Antibody substitutions against a Gemmatimonadota CSD domain-containing protein

The starting design was an antibody Fv that sat across the strands and an adjoining loop of a CSD domain-containing protein from unclassified Gemmatimonadota. Every structure and outcome described here was computed, and none came from an experiment.

Target sequence: MRFMGTVKWFDPIRGLGVIGLAGGATDCLVDHSALRGTVCNPLAAGETVEFGVIQFGASTAARDVIRLGFSLVPTTIEEG

Starting design: VH: QVQLQQWGAGLLKPSETLSLTCAVYGVSISNALLYWIRQPPGKGLEWIGEILPNGKILYNPSLKSRVTISVDTSKNQFSLKLSSVTAADTAVYYCARHGSLLGVYAEGNFDIWGQGTMVTVSS VL: DIQMTQSPSSLSASVGDRVTITCRASQSITEPLNWYQQKPGKAPKLLIYAAAFLESGVPSRFSGSGSGTDFTLTISSLQPEDFATYYCQQFYGDTVTFGQGTKLEIK

Modelled complex:
Amino acid sequence: MRFMGTVKWFDPIRGLGVIGLAGGATDCLVDHSALRGTVCNPLAAGETVEFGVIQFGASTAARDVIRLGFSLVPTTIEEG
Amino acid sequence: QVQLQQWGAGLLKPSETLSLTCAVYGVSISNALLYWIRQPPGKGLEWIGEILPNGKILYNPSLKSRVTISVDTSKNQFSLKLSSVTAADTAVYYCARHGSLLGVYAEGNFDIWGQGTMVTVSS
Amino acid sequence: DIQMTQSPSSLSASVGDRVTITCRASQSITEPLNWYQQKPGKAPKLLIYAAAFLESGVPSRFSGSGSGTDFTLTISSLQPEDFATYYCQQFYGDTVTFGQGTKLEIK
């Protein structure tokens, strides 16, 4: 079963972060090992992702994370 | 079963080099965070530095000029050297491993520590 | 340079009490904050990872919350084995710092 969520934060130095799920569900841990595909850029806060979950103890973690490629933060660019 | 075992000389004279080794059993040290922390007697915890999953090393800025952390993947070990010690370096020194999420599932615990080594720098 | 200030520095409590320990960062760190328990003569034990995630094997009476600058560790019903010193630890960016510790003693 796969879920959609928003990256709350991601530490590119340690490769660790948290994904928030819509609807108030429990947040999920994510690390560098969970990212699918060619990993050129770390996850960024506010990014929308799709992922599976795995349980460890009382916590949940994301696995097989796919970046959905849309951001709600508009960027205005003035090209020189 | 995951364990960390640490060793090294526990009594040093001023100006000597502290040298500690941490061996990891039951899991690989690859793709994990590996770190050293110390605690002076009766005081709090101080981060010394860490090895990142990609192999880069971060150091506490206050110790950076004297500290070297290294890894031996063939022995599944990592090490700490602290040069030019003084009485202020007297502390219990701990090694620790923070595994990946998949490794945490296999290991049972996310964060595993060595038993600690008391290092005393004589006056 | 991120400083972590815990409060209180010590407290006395009875078995069954609800205990709250706080940790304040000198600047906003979002959520990379851990909580550790340490008993005399032992290595610290991770309780809470990234503000709110319980480590495997940690009893559900422990919980963590907070983000930004203010973080809280709560023990909902204190047990005899919970008397220890508790540390918060931030790992935001390329440095790691610990709070000064909170000693929890039996009343």

Binder residues carry H: or L: for the heavy or light chain, numbered sequentially along each, and target residues have no prefix.

The target's loop residue Arg14 formed a salt bridge with H:Glu50, lay against H:Leu33, H:Leu52 and L:Phe91, and made backbone hydrogen bonds with L:Phe91 and L:Gly93. Light-chain residues gathered around Trp9, while H:Leu101 and L:Phe53 covered a largely hydrophobic patch around Leu29. This design was the first reference, meaning the best so far, on which each new design was built and against which it was judged.

With H:L52W + H:Y105F, the modelled interface deteriorated. In CDR-H2, H:Leu52 had touched Ile13 and Arg14, but tryptophan kept only Ile13. In CDR-H3, the new phenylalanine rested on Ile54, whereas tyrosine had grazed Gln55 and Phe56. The bulky indole may have fitted poorly beside the loop, although neither substitution was tested alone.

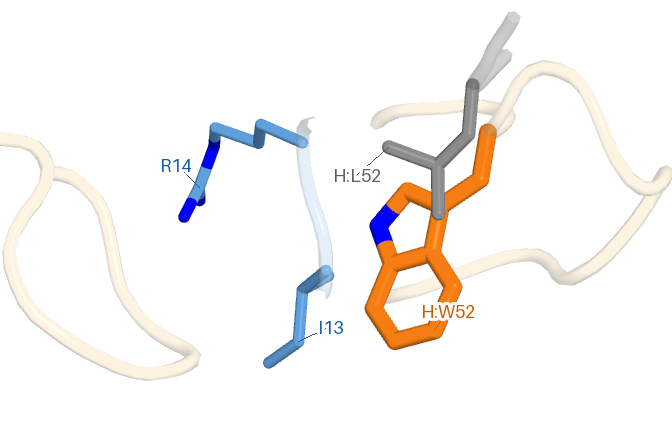
H:L52W is shown near Ile13 and Arg14, with the old side chain gray, the new one orange and target residues blue. Each close-up shows one of several predicted models, with close polar atoms joined by dashes; some don't hold up in repeat predictions, and the text doesn't count them.

The design H:L52Y + L:E31M + L:F91S was predicted to bind much more weakly, and it could not be placed reliably. L:Glu31 had paired with Lys8 and hydrogen-bonded to Trp9, while L:Phe91 had covered Trp9 and Arg14. Removing both a charge and a ring plausibly undermined this region.

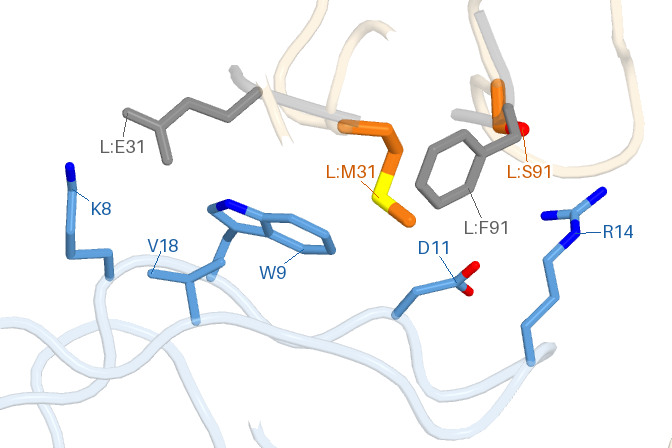
L:E31M + L:F91S is laid onto the earlier pose beside Lys8, Trp9, Asp11, Arg14 and Val18.

L:Y49F + L:F91I + L:G93D made the modelled interface worse. Framework residue L:Phe49 added Phe56, and L:Asp93 preserved the backbone bond to Arg14, but L:Ile91 no longer reached Trp9. L:Glu31 also lost Lys8 and Trp9 and ended up near the similarly charged Asp11, suggesting that the Trp9 region had been disturbed.

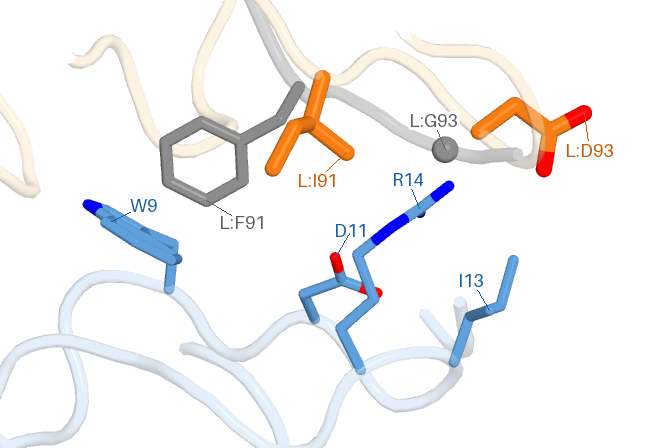
L:F91I + L:G93D appears with Trp9, Asp11, Ile13 and Arg14.

H:N109R improved the modelled interface and was carried into the reference. Neither side chain at this CDR-H3 position held a steady contact with the target. Elsewhere, L:Tyr49 and L:Phe91 gained Leu16, and L:Phe91 left Trp9. The effect may have been indirect, perhaps through loop shape, but the contacts do not establish a cause.

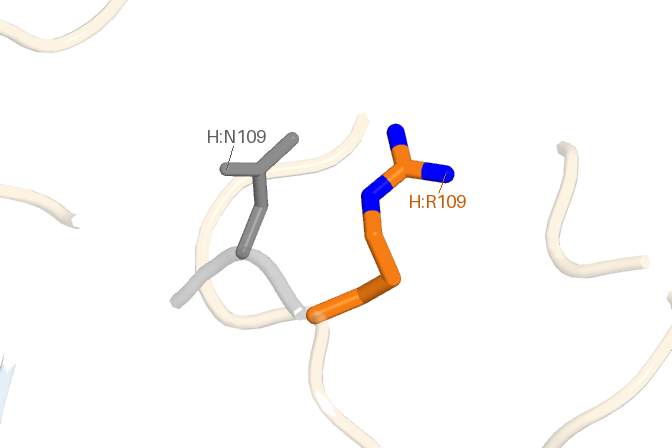
H:N109R is shown with the old binder laid onto the new pose and no target residue close enough to draw.

After H:E50Y + H:P53Q + H:L101M, the modelled interface deteriorated sharply, leaving no dependable pose. The design removed the acid paired with Arg14, the proline against His32, and the leucine spanning Leu29, Val30, Asp31, Phe56 and Ala61. Tyrosine cannot replace a salt bridge, but any of these substitutions could have contributed.

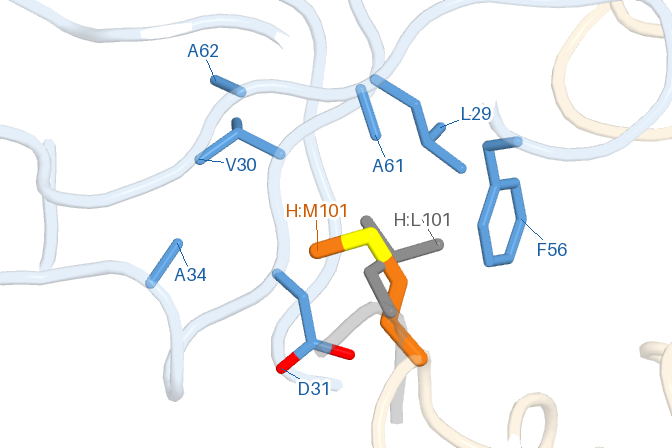
H:L101M is shown among Leu29, Val30, Asp31, Ala34, Phe56, Ala61 and Ala62.

On its own, L:V96W led to far weaker predicted binding. This CDR-L3 valine had only brushed Arg14, and tryptophan lay against it. However, H:Leu101 lost Leu29 and L:Phe53 lost Ser59, even as other contacts formed. The large ring probably crowded the site and shifted the binder, a reminder that a new contact can carry costs elsewhere.

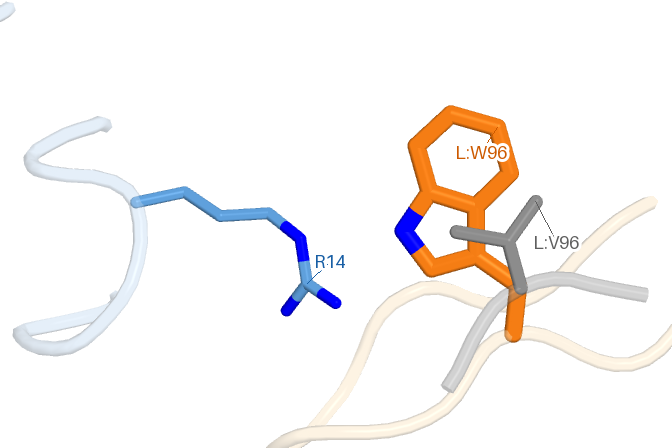
L:V96W is shown beside Arg14.

H:L52N + L:F53G greatly worsened the modelled interface, and the binder's placement became uncertain. H:Leu52 had covered Ile13, while L:Phe53 in CDR-L2 had spread over Val18, Asp27, Cys28, Leu29, Phe56 and Ser59. Glycine has no side chain to cover that surface, and polar asparagine is a poor partner for isoleucine, so either loss could have mattered.

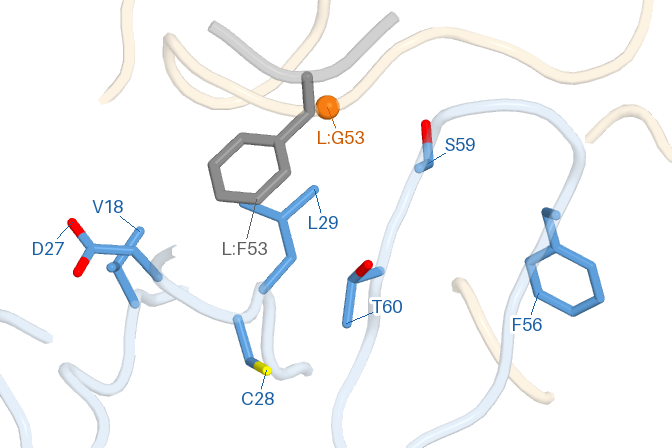
L:F53G is drawn with Val18, Asp27, Cys28, Leu29, Phe56, Ser59 and Thr60.

Tried alone, L:E31M was predicted to bind far more weakly. Methionine at this CDR-L1 position touched Asp11, giving up glutamate's salt bridge to Lys8 and its hydrogen bond and packing with Trp9. L:Phe91 also lost Leu16 and its backbone bond to Arg14. The glutamate's polar contacts apparently helped seat the light chain.

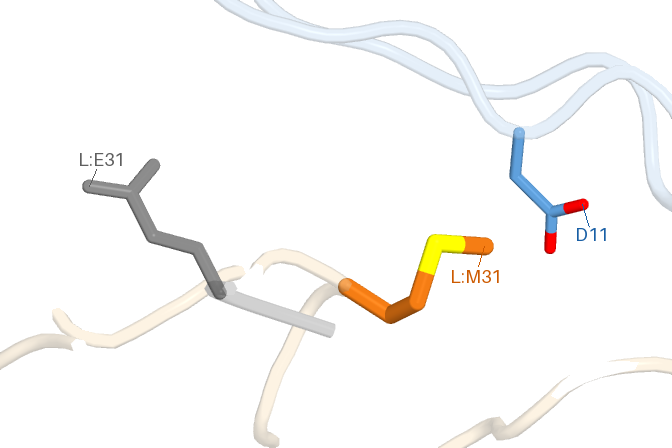
L:E31M is shown near Asp11, with the old binder laid onto the new pose.

The modelled interface deteriorated with L:G93A. The backbone bond to Arg14 survived, although L:Tyr49 lost Leu16. Glycine allows tight spacing and backbone angles that alanine disfavors, which may matter in CDR-L3, but the contacts explain little here.

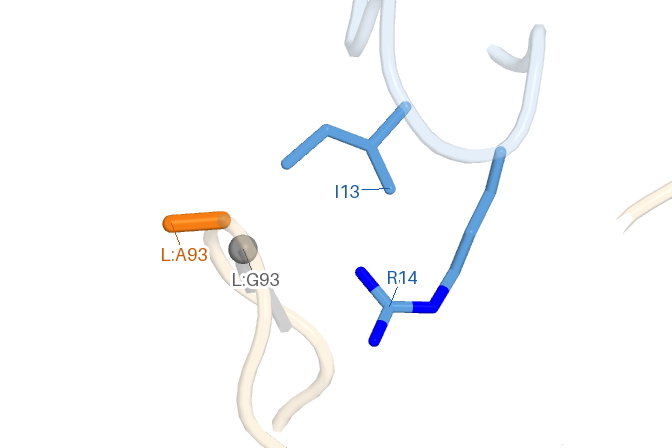
L:G93A appears beside Ile13 and Arg14.

L:A50L + L:F53L + L:F91W left predicted binding about the same. L:Leu50 reached Trp9, whereas alanine had only skimmed Leu29, and L:Trp91 retained the contacts with Arg14 and Leu16. L:Leu53 kept just Leu29 from phenylalanine's broad footprint. Gains and losses may have balanced, and the reference stood.

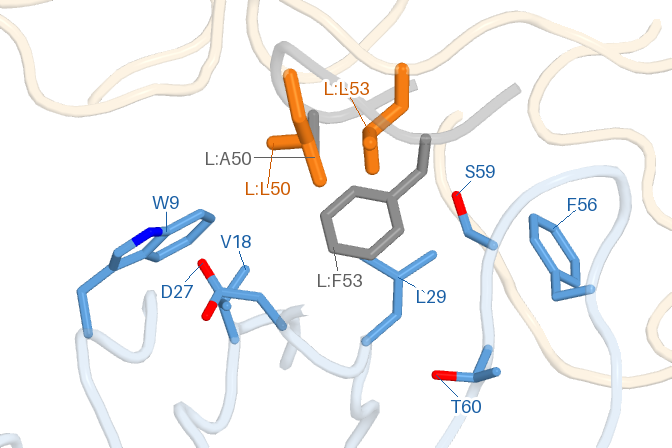
L:A50L + L:F53L is shown with Trp9, Val18, Asp27, Leu29, Phe56, Ser59 and Thr60.

The design H:P53Y + L:A52K was predicted to bind more tightly and became the reference. Tyrosine kept proline's contact with His32 and extended to Arg14 and Gly15. L:Ala52 had scarcely reached Ser59, whereas lysine formed a salt bridge with Asp27, despite lying near the positive Lys8. Both wider packing and the new charge pair could have helped.

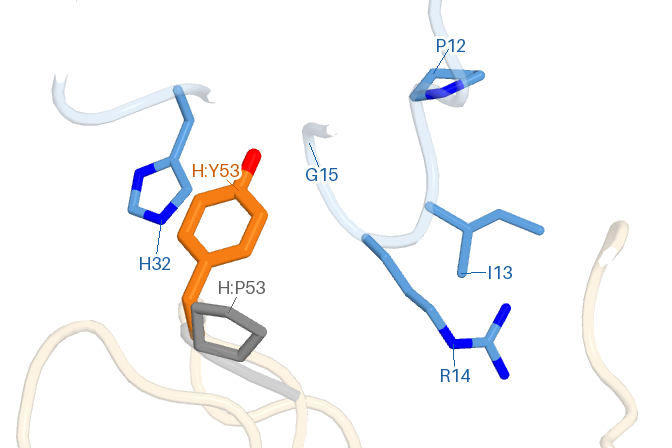
H:P53Y is shown with Pro12, Ile13, Arg14, Gly15 and His32.

Predicted binding weakened with L:E31K + L:P32T. Both positions still touched Trp9, but the hydrogen bond from L:Glu31 disappeared, and L:Phe53 lost Ser59. As with methionine, losing that bond may have hurt, although the charge reversal and the removal of a rigid proline are also candidates.

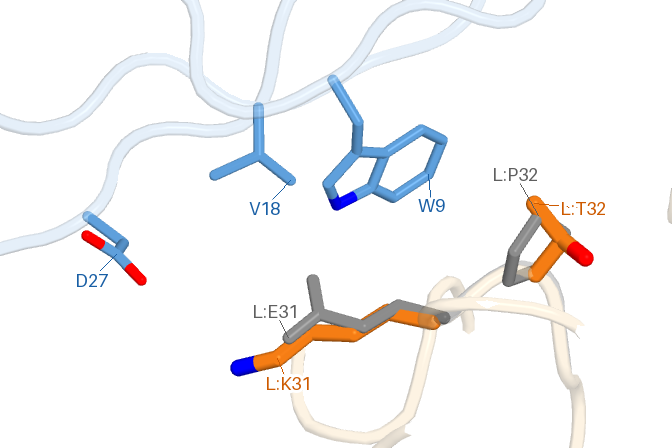
L:E31K + L:P32T is drawn near Trp9, Val18 and Asp27.

H:R109K made little difference to the modelled interface, so arginine stayed. Lysine likewise had no lasting contact with the target. Either long, positive side chain seemed able to serve this position's indirect role.

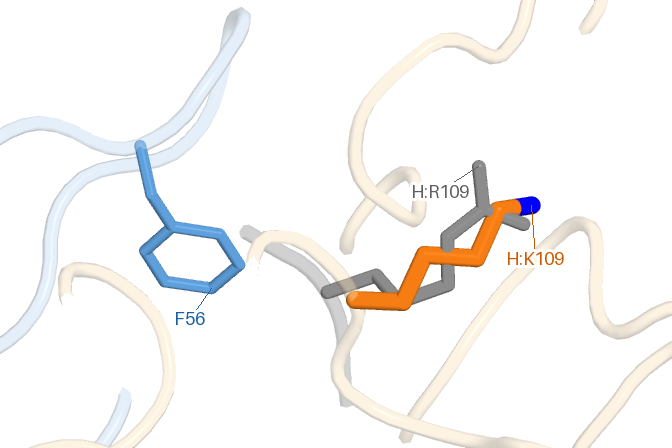
H:R109K is shown with Phe56.

With H:I29L + L:Y92D + L:D94Y, predicted binding was essentially unchanged. The first two positions made no steady target contact before or after. L:Tyr94 settled against Ile13, which aspartate had only grazed, but this packing brought no net benefit in the combination, and none of the substitutions was kept.

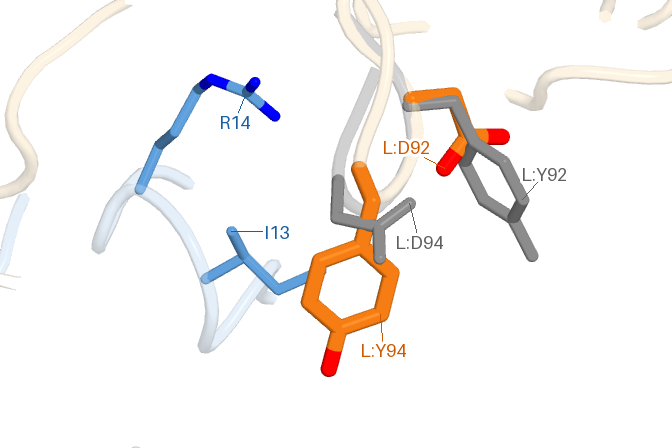
L:Y92D + L:D94Y appears with Ile13 and Arg14.

The modelled interface held about level with H:Y53F + L:K52S, and the reference was retained. Phenylalanine reproduced tyrosine's contacts with Arg14, Gly15 and His32, suggesting that the ring mattered more than the hydroxyl. Serine gave up the Asp27 salt bridge, while L:Glu31 regained its earlier one with Lys8, possibly in compensation.

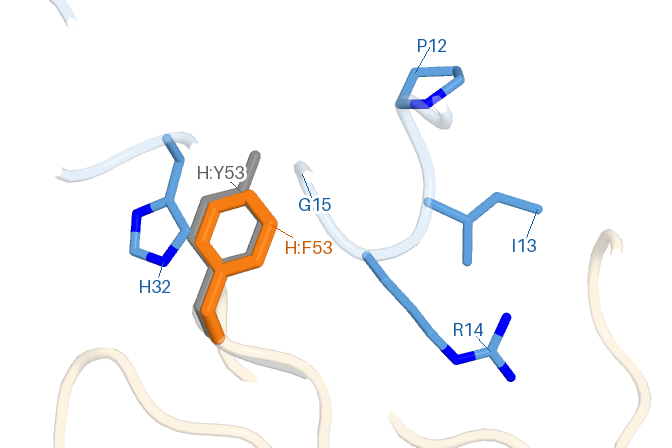
H:Y53F is drawn with Pro12, Ile13, Arg14, Gly15 and His32.

L:V96D was predicted to bind about as tightly as the reference and was not adopted. Aspartate turned a glancing contact with Arg14 into a salt bridge, and L:Thr95 gained a backbone bond to the same arginine. The cost of stripping water from a charged group may have offset these gains.

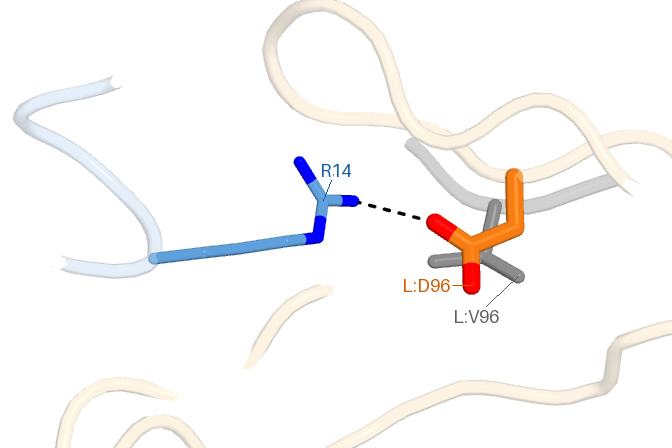
L:V96D is shown next to Arg14.

H:L33T + H:L102K + L:V96D improved the modelled interface, and all three substitutions entered the reference. In CDR-H1, threonine gave up leucine's contact with Arg14, while H:Lys102 kept the packing and backbone bond with Ser33. L:Asp96 and L:Thr95 again engaged Arg14, and L:Gly93 gained a backbone bond to Asp11. Since L:V96D alone had been neutral, the gain appeared to need at least one heavy-chain substitution. Perhaps the smaller, polar threonine suited the new charge pair.

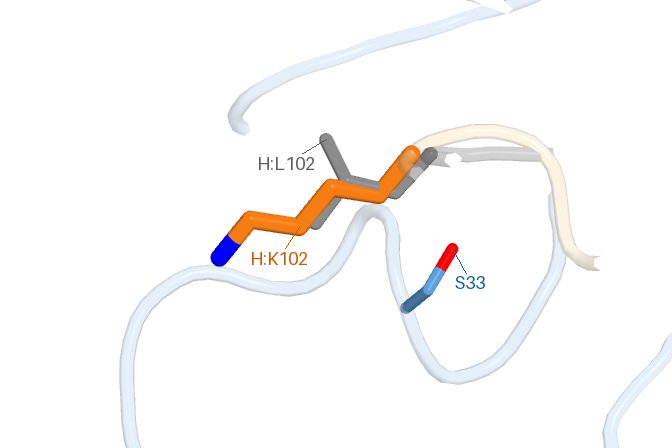
H:L102K is shown beside Ser33.

For H:L101S + L:L54H + L:F91R, predicted binding was weaker. Serine hydrogen-bonded to Asp31 and Ser33 but surrendered leucine's broad hydrophobic packing. Histidine kept the backbone bond to Ser59 and lost Ala58. L:Arg91 put a positive charge beside Arg14, without phenylalanine's backbone bond or Leu16 contact, and the L:Asp96 salt bridge disappeared. Lost packing and charge repulsion were both plausible causes.

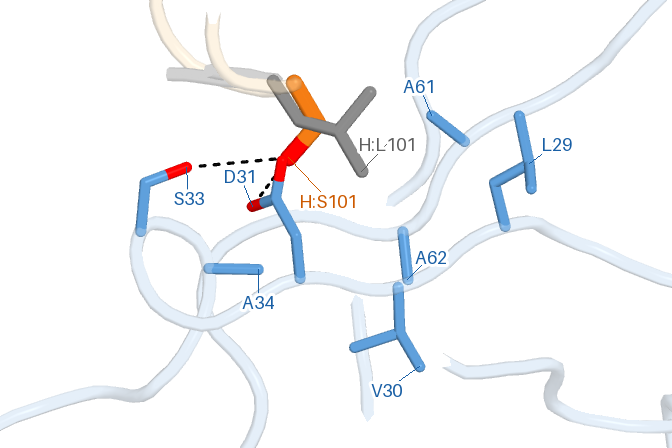
H:L101S is shown among Leu29, Val30, Asp31, Ser33, Ala34, Ala61 and Ala62.

The best design overall carried H:L33T + H:P53Y + H:L102K + H:N109R + L:A52K + L:V96D. Its interface was modelled with confidence, and it was predicted to bind far more tightly than the starting design.

Final design: VH: QVQLQQWGAGLLKPSETLSLTCAVYGVSISNATLYWIRQPPGKGLEWIGEILYNGKILYNPSLKSRVTISVDTSKNQFSLKLSSVTAADTAVYYCARHGSLKGVYAEGRFDIWGQGTMVTVSS VL: DIQMTQSPSSLSASVGDRVTITCRASQSITEPLNWYQQKPGKAPKLLIYAAKFLESGVPSRFSGSGSGTDFTLTISSLQPEDFATYYCQQFYGDTDTFGQGTKLEIK

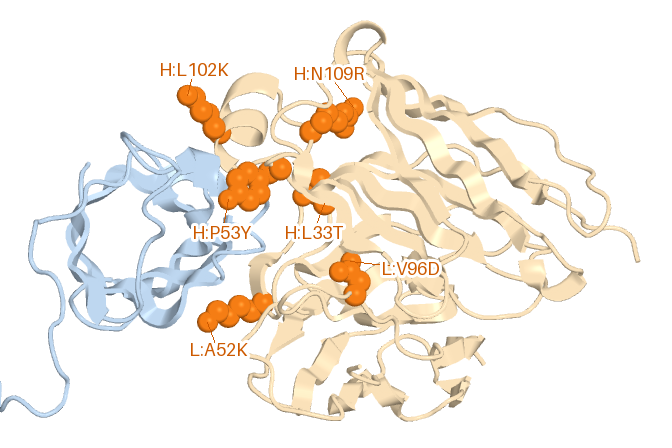
The final complex is shown with the target pale blue, the binder pale orange and side chains that differ from the start as orange spheres.

For this target, the predictions favored surrounding Arg14 with acids at H:50 and L:96, aromatic rings at H:53 and L:91, and backbone hydrogen bonds from CDR-L3, with glycine at L:93. The acid at L:96 accompanied a gain only alongside H:Thr33 and H:Lys102. They also favored glutamate at L:31 to hydrogen-bond with Trp9, and hydrophobic side chains at H:101 and L:53 over the Leu29 and Phe56 patch. A long, positive residue at H:109 appeared to help indirectly, whereas the salt bridge from L:Lys52 to Asp27 seemed dispensable.

The clearest things to avoid, each modelled alone, were a bulky ring at L:96, methionine at L:31 and even alanine at L:93. With less certainty, the combined designs argued against placing positive charge beside Arg14, replacing H:Glu50 or H:Leu52, removing the ring at L:91, and leaving the hydrophobic patch to glycine or serine.